Tuning a minibinder against a thiol:disulfide interchange protein

The target is a thiol:disulfide interchange protein from the Pasteurellaceae, a kind of enzyme that helps other proteins form disulfide bonds. The site consists of the region around its Cys-Pro-His-Cys motif, along with neighboring loops and helices.

Target sequence: MKKILLAFASFFFLSSAQALELQEGKQYIELNQPHSVQTEIIEFFSFSCPHCFNFETKYQIPQKIKADLPKDATFKQYHVDWLGEEMVRAWSLAMILGIEEKVKMPLFEMIIEKRKAPTLDNIRDVFLANGVTAEQFDGGINSFAVTALTNKQITLAKKLGVRATPEFYVNGKYKVNGEGLSRSMDGFIKDYVETVKGLLQK

The starting design is a helical minibinder of 82 residues: DDDDFDEFYDDFFRRRGRRNGPYGHVYDTMEYLFELVRDALRDDPDFDRVRRILRRLYQRFLETGDLAYFEEFRRIALRLLR

Co-folded model of the target and the binder:
């Protein structure tokens, strides 16, 4: 009887001790913004951002979040307009066509490794080399749907005051505070994913 | 690869003074765009004039934090890279 009760108490305590306790000002910052209507995660990134590249490759934080995403939640990656509108339009086209995963790494390579200017011609070459036809690119790049999604990305980044990349925003009002996470690589990755998942529940 | 992560952590959070402001990573984008312009105009006789203009906009942004200086810097740089 006492050993069974102590075992249950220890098990309950261990479960409680393993949960990441989210504290405003530590793992996240609460913004003065309304809670979004939909449960959502938005990452702001740039193809010129080496830390964004590391998130995709070394840490795989976006992939780990997507692998266990609740069915009623969305995860979107939005490009800041710091490299100009044409990059944002091209990324919008990739999202509309559903081919983000075909062009994401080639676009990182174009900017970071090859150091090509982020011109529409250079971006187009990347798309055409990665399974997008000239008709799809040229016919889509100035479409109403691409224009609307481009303006949405730019306007939302300004509204939220995005000043660094990568930055993760959850439910329109919680910004992940990477500085408040573990300083070890494995701990940082774990804390980041757990923080996003915990914020989804708020 | 903890050493690579420590470098990432220190670099990403910009614990040095001038880059810890509200637009810290915008400076990195300005430097990147300048490097592209420098490489594109390496042999162009107007490069020194372009460099002075972009440097002045960079310094005004550093002094004021006014995003308008970054936006003008970016506009000039991207036009030159076309």
């Amino acid at each position: 009887m006492k050993k069974i009760l102590l075992a249950f108490a220890s098990f309950f305590f261990l479960s409680s001790a393993q949960a990441l306790e989210l504290q405003e000002g530590k793992q996240y910052i609460e913004l003065n913004q309304p809670h979004s209507v939909q449960t959502e995660i938005i990452e702001f990134f740039s193809f010129s951002c080496p830390h964004c590249f590391n998130f995709e490759t070394k840490y795989q934080i976006p992939q780990k979040i997507k692998a266990d995403l609740p069915k009623d939640a969305t995860f979107k990656q939005y490009h800041v307009d710091w490299l100009g509108e044409e990059m944002v339009r091209a990324w919008s086209l990739a999202m509309i066509l559903g081919i983000e995963e075909k062009v994401k790494m080639p676009l990182f390579e174009m900017i970071i490794e090859k150091r090509k200017a982020p011109t529409l011609d250079n971006i187009r070459d990347v798309f055409l080399a990665n399974g997008v036809t000239a008709e799809q690119f040229d016919g889509g790049i100035n479409s109403f749907a691409v224009t609307a999604l481009t303006n949405k990305q730019i306007t939302l980044a300004k509204k939220l005051g995005v000043r660094a990349t990568p930055e993760f925003y959850v439910n329109g009002k919680y910004k992940v505070n990477g500085e408040g996470l573990s300083r070890s690589m494995d701990g940082f990755i774990k804390d980041y994913v757990e923080t996003v998942k915990g914020l989804l529940q708020k | 690869d903890d050493d690579d992560f420590d470098e990432f952590y220190d670099d990403f959070f910009r614990r040095r003074g001038r880059r810890n402001g509200p637009y810290g990573h915008v400076y990195d984008t300005m430097e990147y765009l300048f490097e592209l312009v420098r490489d594109a105009l390496r042999d162009d006789p107007d490069f020194d004039r372009v460099r002075r203009i972009l440097r002045r906009l960079y310094q005004r942004f550093l002094e004021t934090g006014d995003l308008a200086y970054f936006e003008e810097f970016r506009r000039i740089a991207l036009r030159l890279l076309r």

All structures here are models, and whether a replacement strengthens, weakens or maintains binding is decided by computation, without measurement. Each round makes one replacement in the binder and compares it with the reference, the best design up to that point.

Problem: Phe8, in the binder's first helix, rests against the target's His51, Phe55, Tyr59 and Phe188. What does Phe8 to Met do?

Solution: The variant is predicted to bind worse and is dropped. Methionine only grazes the target's Pro50, His51, Asn54 and Tyr59, and contacts shift elsewhere too. A flexible chain probably fills this aromatic patch less well than a flat ring.

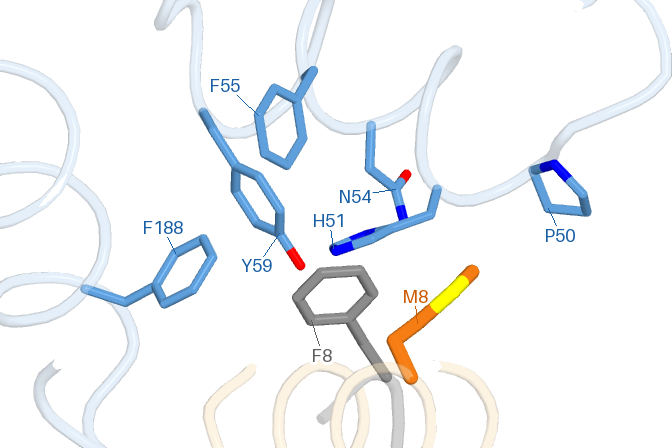
Phe8 to Met near the target's His51, Phe55, Tyr59 and Phe188, with the old side chain gray, the new one orange and target residues blue. Each close-up shows one of several predicted models, with close polar atoms joined by dashes; the discussion ignores those that don't recur across predictions.

Problem: In the second helix, Tyr32 lies against the target's Ser48, Leu83, Ile111 and Arg115 and hydrogen-bonds to the Ile111 backbone. How does Tyr32 to Phe fare?

Solution: It is expected to be a stronger binder and becomes the reference. The ring keeps Leu83, Ile111 and Arg115, while the binder's Leu36 gains contact with the target's Lys116 and Ala117. In these largely nonpolar surroundings, the hydroxyl's bond may not have repaid the cost of removing it from water.

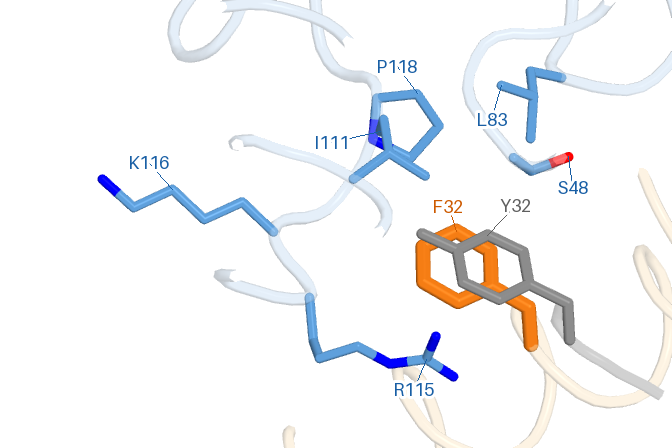
Tyr32 to Phe among the target's Ser48, Leu83, Ile111 and Arg115.

Problem: The binder's C-terminal Arg82 forms a salt bridge with the target's Glu86. What follows from Arg82 to Gln?

Solution: Predicted binding is about the same, so arginine stays. Glutamine loses the bridge and just brushes the target's Thr119. An ion pair at a chain end, probably exposed to water, seems to contribute little.

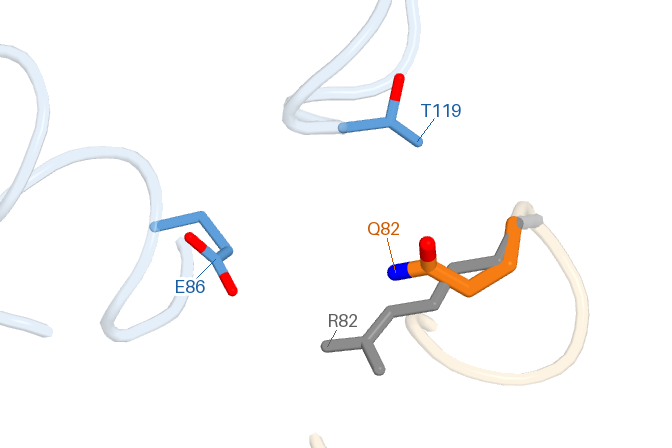
Arg82 to Gln near the target's Glu86 and Thr119.

Problem: Phe12, in the first helix, contacts the target's His51, Ala164, Thr165 and Pro166. What is the effect of Phe12 to Tyr?

Solution: The predicted effect is neutral, and the reference stands. Tyrosine keeps most of the packing but trades its contact with Pro166 for a hydrogen bond to that residue's backbone, apparently an even exchange.

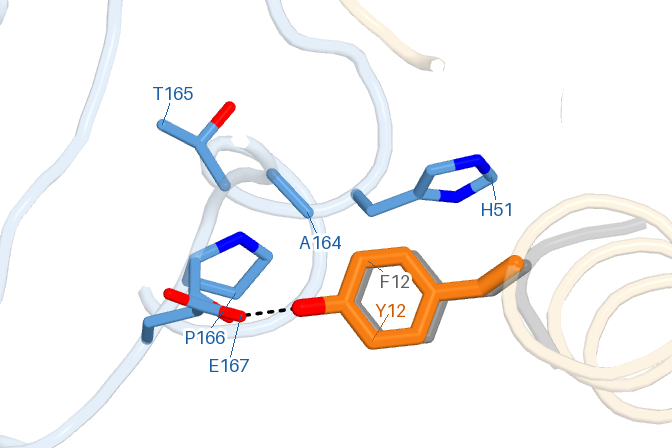
Phe12 to Tyr beside the target's His51, Ala164, Thr165 and Pro166.

Problem: Phe70, in the fourth helix, leans on the target's Trp82. What happens with Phe70 to Asn?

Solution: A weaker binder is expected, and the replacement is discarded. Asparagine makes no lasting contact with the target. It is likely too small and polar to cover the tryptophan, and it also suits helices poorly.

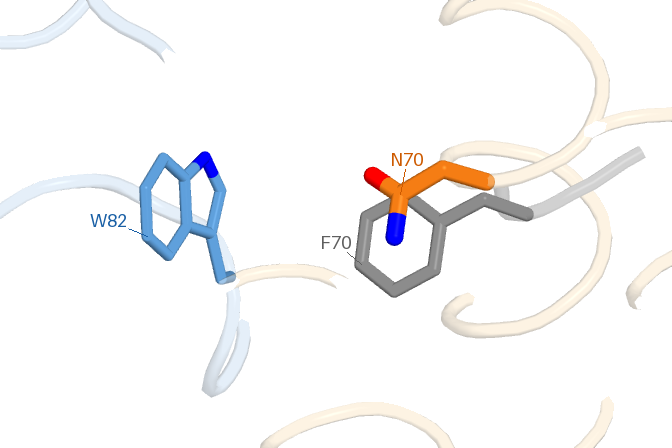
Phe70 to Asn next to the target's Trp82.

Problem: Back at the binder's Arg82, which pairs with the target's Glu86, what does Arg82 to Pro do?

Solution: The predicted effect is negative, so arginine remains. Proline makes only glancing contact with the target's Ala117, Thr119 and Asn122. Glutamine lost the same salt bridge without penalty, so the likelier cause is proline itself, whose rigid ring and missing backbone NH may disturb the end of the preceding helix.

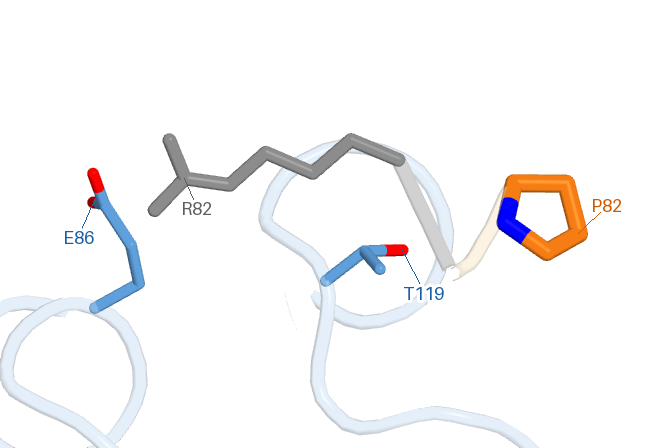
Arg82 to Pro near the target's Glu86 and Thr119.

Problem: Leu36, in the second helix, sits against the target's Lys116 and Ala117. How does Leu36 to Met compare?

Solution: This design is predicted to bind worse and is set aside. Methionine keeps both partners and reaches Arg115 as well, but the binder's Leu78 loses the target's Pro118. The longer chain may unsettle the fit along this loop, though the contacts give no firm explanation.

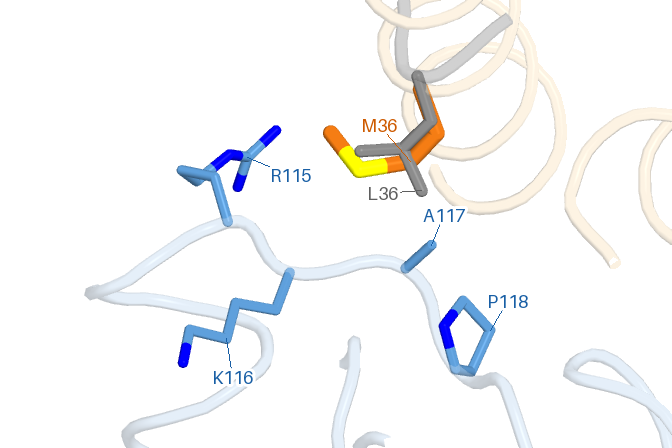
Leu36 to Met along the target's Arg115, Lys116, Ala117 and Pro118.

Problem: The neighboring Glu35 makes a salt bridge with the target's Arg115. What comes of Glu35 to Asp?

Solution: Computed binding hardly moves, and glutamate is kept. The shorter acid still pairs with Arg115, whose long, flexible side chain can presumably adjust.

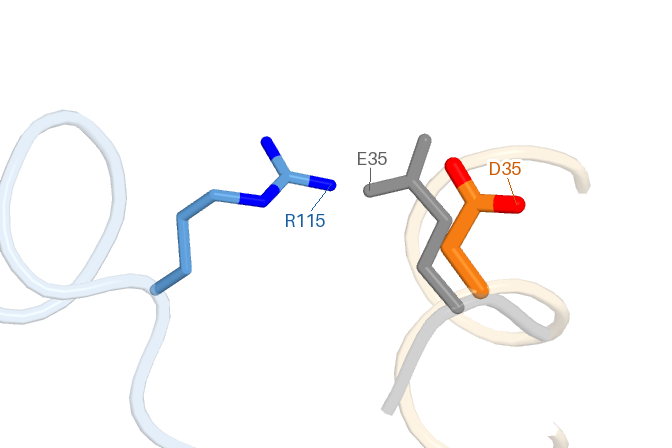
Glu35 to Asp facing the target's Arg115.

Problem: With the same salt bridge to the target's Arg115 as the starting point, what does Glu35 to Gln do?

Solution: The prediction is again level with the reference, which is retained. A hydrogen bond to Arg115 takes the place of the bridge. Together, these variants suggest that a polar partner is enough here, charged or not.

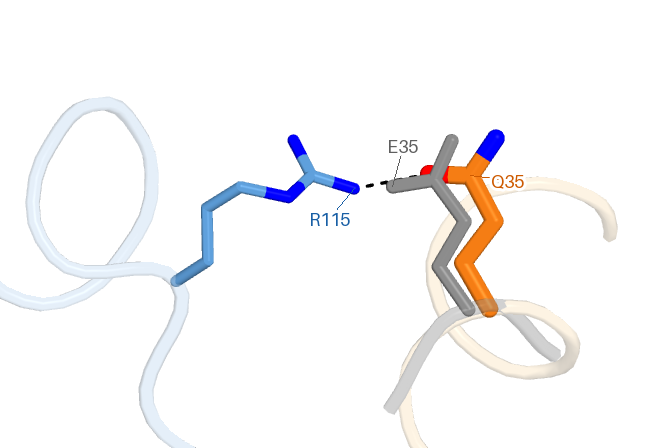
Glu35 to Gln facing the target's Arg115.

Problem: His25, in the second helix, touches the target's Trp82 and Ala164 and hydrogen-bonds to the Thr165 backbone. What is the result of His25 to Gln?

Solution: The variant is predicted to bind better and takes over as the reference, with Phe32 carried along. Glutamine preserves those interactions, packs against Thr165 and adds a hydrogen bond to its side chain. A flexible amide, able both to donate and to accept hydrogen bonds, may match this loop more easily than a rigid ring.

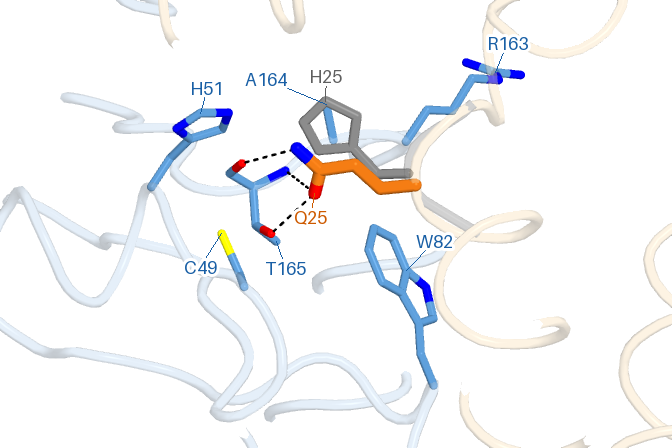
His25 to Gln among the target's Trp82, Ala164 and Thr165.

Problem: Tyr9, in the first helix, lies against the target's Arg183. What does Tyr9 to Trp bring?

Solution: No clear change in binding is predicted, and tyrosine stays. The larger ring spreads over the target's Glu179, Ser182, Arg183 and Phe188. The contacts do not explain why this wider coverage earns nothing.

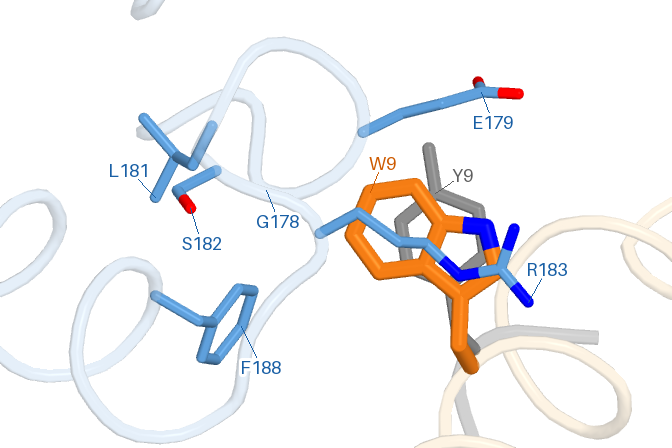
Tyr9 to Trp near the target's Glu179, Ser182, Arg183 and Phe188.

Problem: Phe5, in the same helix, contacts the target's Tyr59, Arg183, Ser184, Met185 and Phe188. How does Phe5 to Glu turn out?

Solution: Binding is expected to be about equal, so the reference holds. Glutamate keeps only Met185, touching it and hydrogen-bonding to its backbone. Meanwhile the binder's Glu7 gains a salt bridge with the target's Lys58, and the binder's Phe8 leaves His51 for Ser184 and Met185. This rearrangement may offset the lost ring.

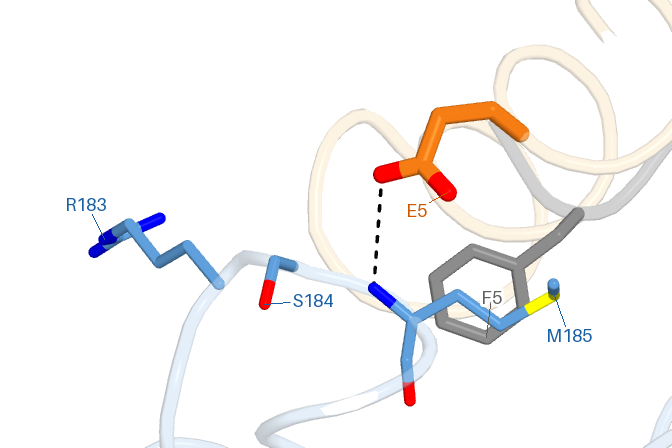
Phe5 to Glu near the target's Arg183, Ser184 and Met185, with the old binder laid onto the new pose.

Problem: Thr29, in the second helix, rests on the target's Trp82. What does Thr29 to Val do?

Solution: The predicted effect is positive, and Val29 joins Phe32 and Gln25 in the new reference. Valine contacts the same tryptophan, and the binder's Gln25 loses its packing against the target's Thr165. With nearly the same shape but a methyl in place of the hydroxyl, valine probably offers the indole ring a better nonpolar surface.

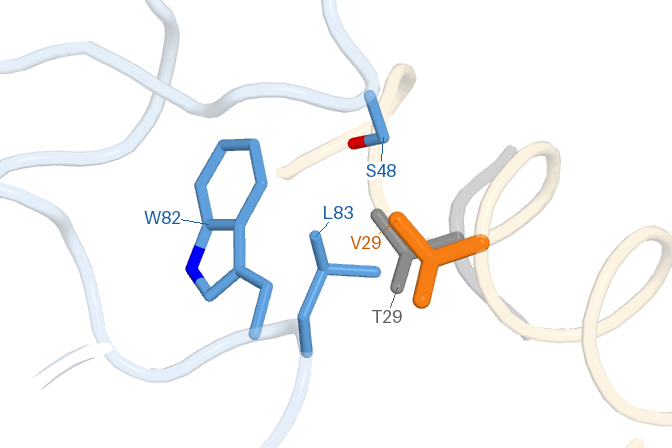
Thr29 to Val near the target's Ser48, Trp82 and Leu83.

Problem: Glu71, in the fourth helix, has no persistent contact with the target. What follows from Glu71 to Arg?

Solution: Predicted binding is essentially unchanged, and the replacement is not adopted. Arginine also stays clear of the target, which likely explains why reversing the charge matters so little.

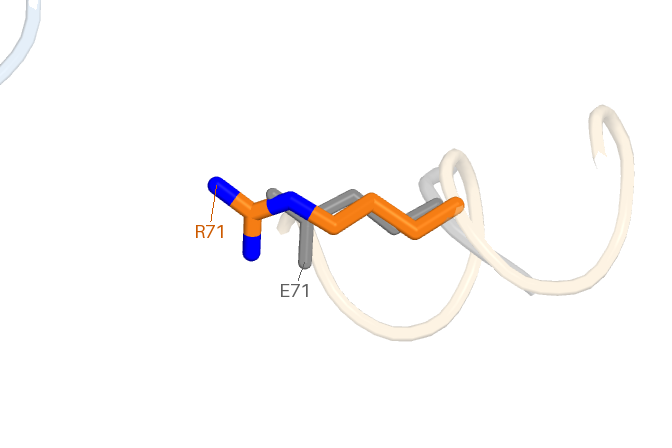
Glu71 to Arg, with no target residue close enough to be drawn.

Problem: Leu78, further along that helix, touches the target's Pro118. How does Leu78 to Met fare?

Solution: The two designs are expected to bind similarly, so leucine stays. Methionine keeps Pro118 and reaches Thr119, while the binder's Phe32 loses the target's Leu83. Gains and losses may simply cancel.

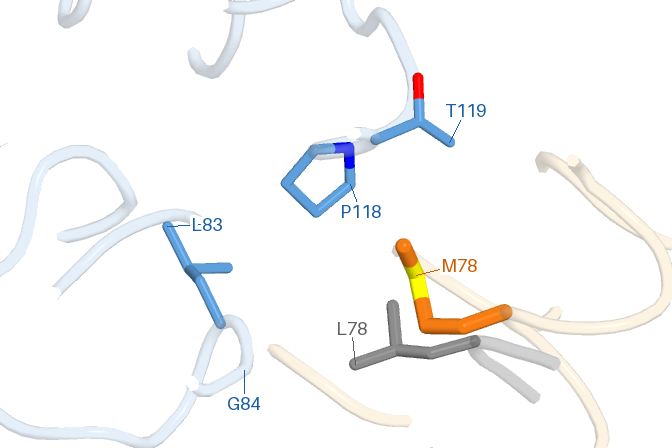
Leu78 to Met beside the target's Pro118 and Thr119.

The best design overall combines Tyr32 to Phe, His25 to Gln and Thr29 to Val, all in the second helix. It is predicted to bind far better than the start, and its interface is modelled with confidence.

Final sequence: DDDDFDEFYDDFFRRRGRRNGPYGQVYDVMEFLFELVRDALRDDPDFDRVRRILRRLYQRFLETGDLAYFEEFRRIALRLLR

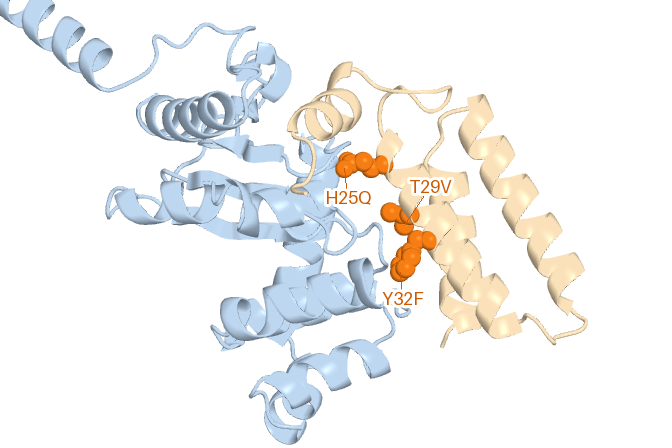
The final complex, with the target pale blue, the binder pale orange and the side chains that differ from the start as orange spheres.

For this target, the predictions favor nonpolar cover for its Trp82, supplied by the binder's Val26, Val29 and Phe70, and a ring without a hydroxyl at binder position 32, against the target's Leu83 and Ile111. Position 25 does best with glutamine, whose hydrogen bond to the target's Thr165 backbone persists in the final model. An aromatic ring is preferred at position 8, facing the target's His51, Tyr59 and Phe188, and leucine at 36, against its Lys116 and Ala117. The binder's Arg74 also pairs with the target's Asp81, though its contribution is untested.

Elsewhere the predictions leave room: either tested ring at binder positions 9 and 12, an acid or amide at 35, either charge at 71, leucine or methionine at 78, glutamine at 82, and even glutamate at 5, with some rearrangement. They argue against methionine at 8 or 36, asparagine at 70 and proline at 82.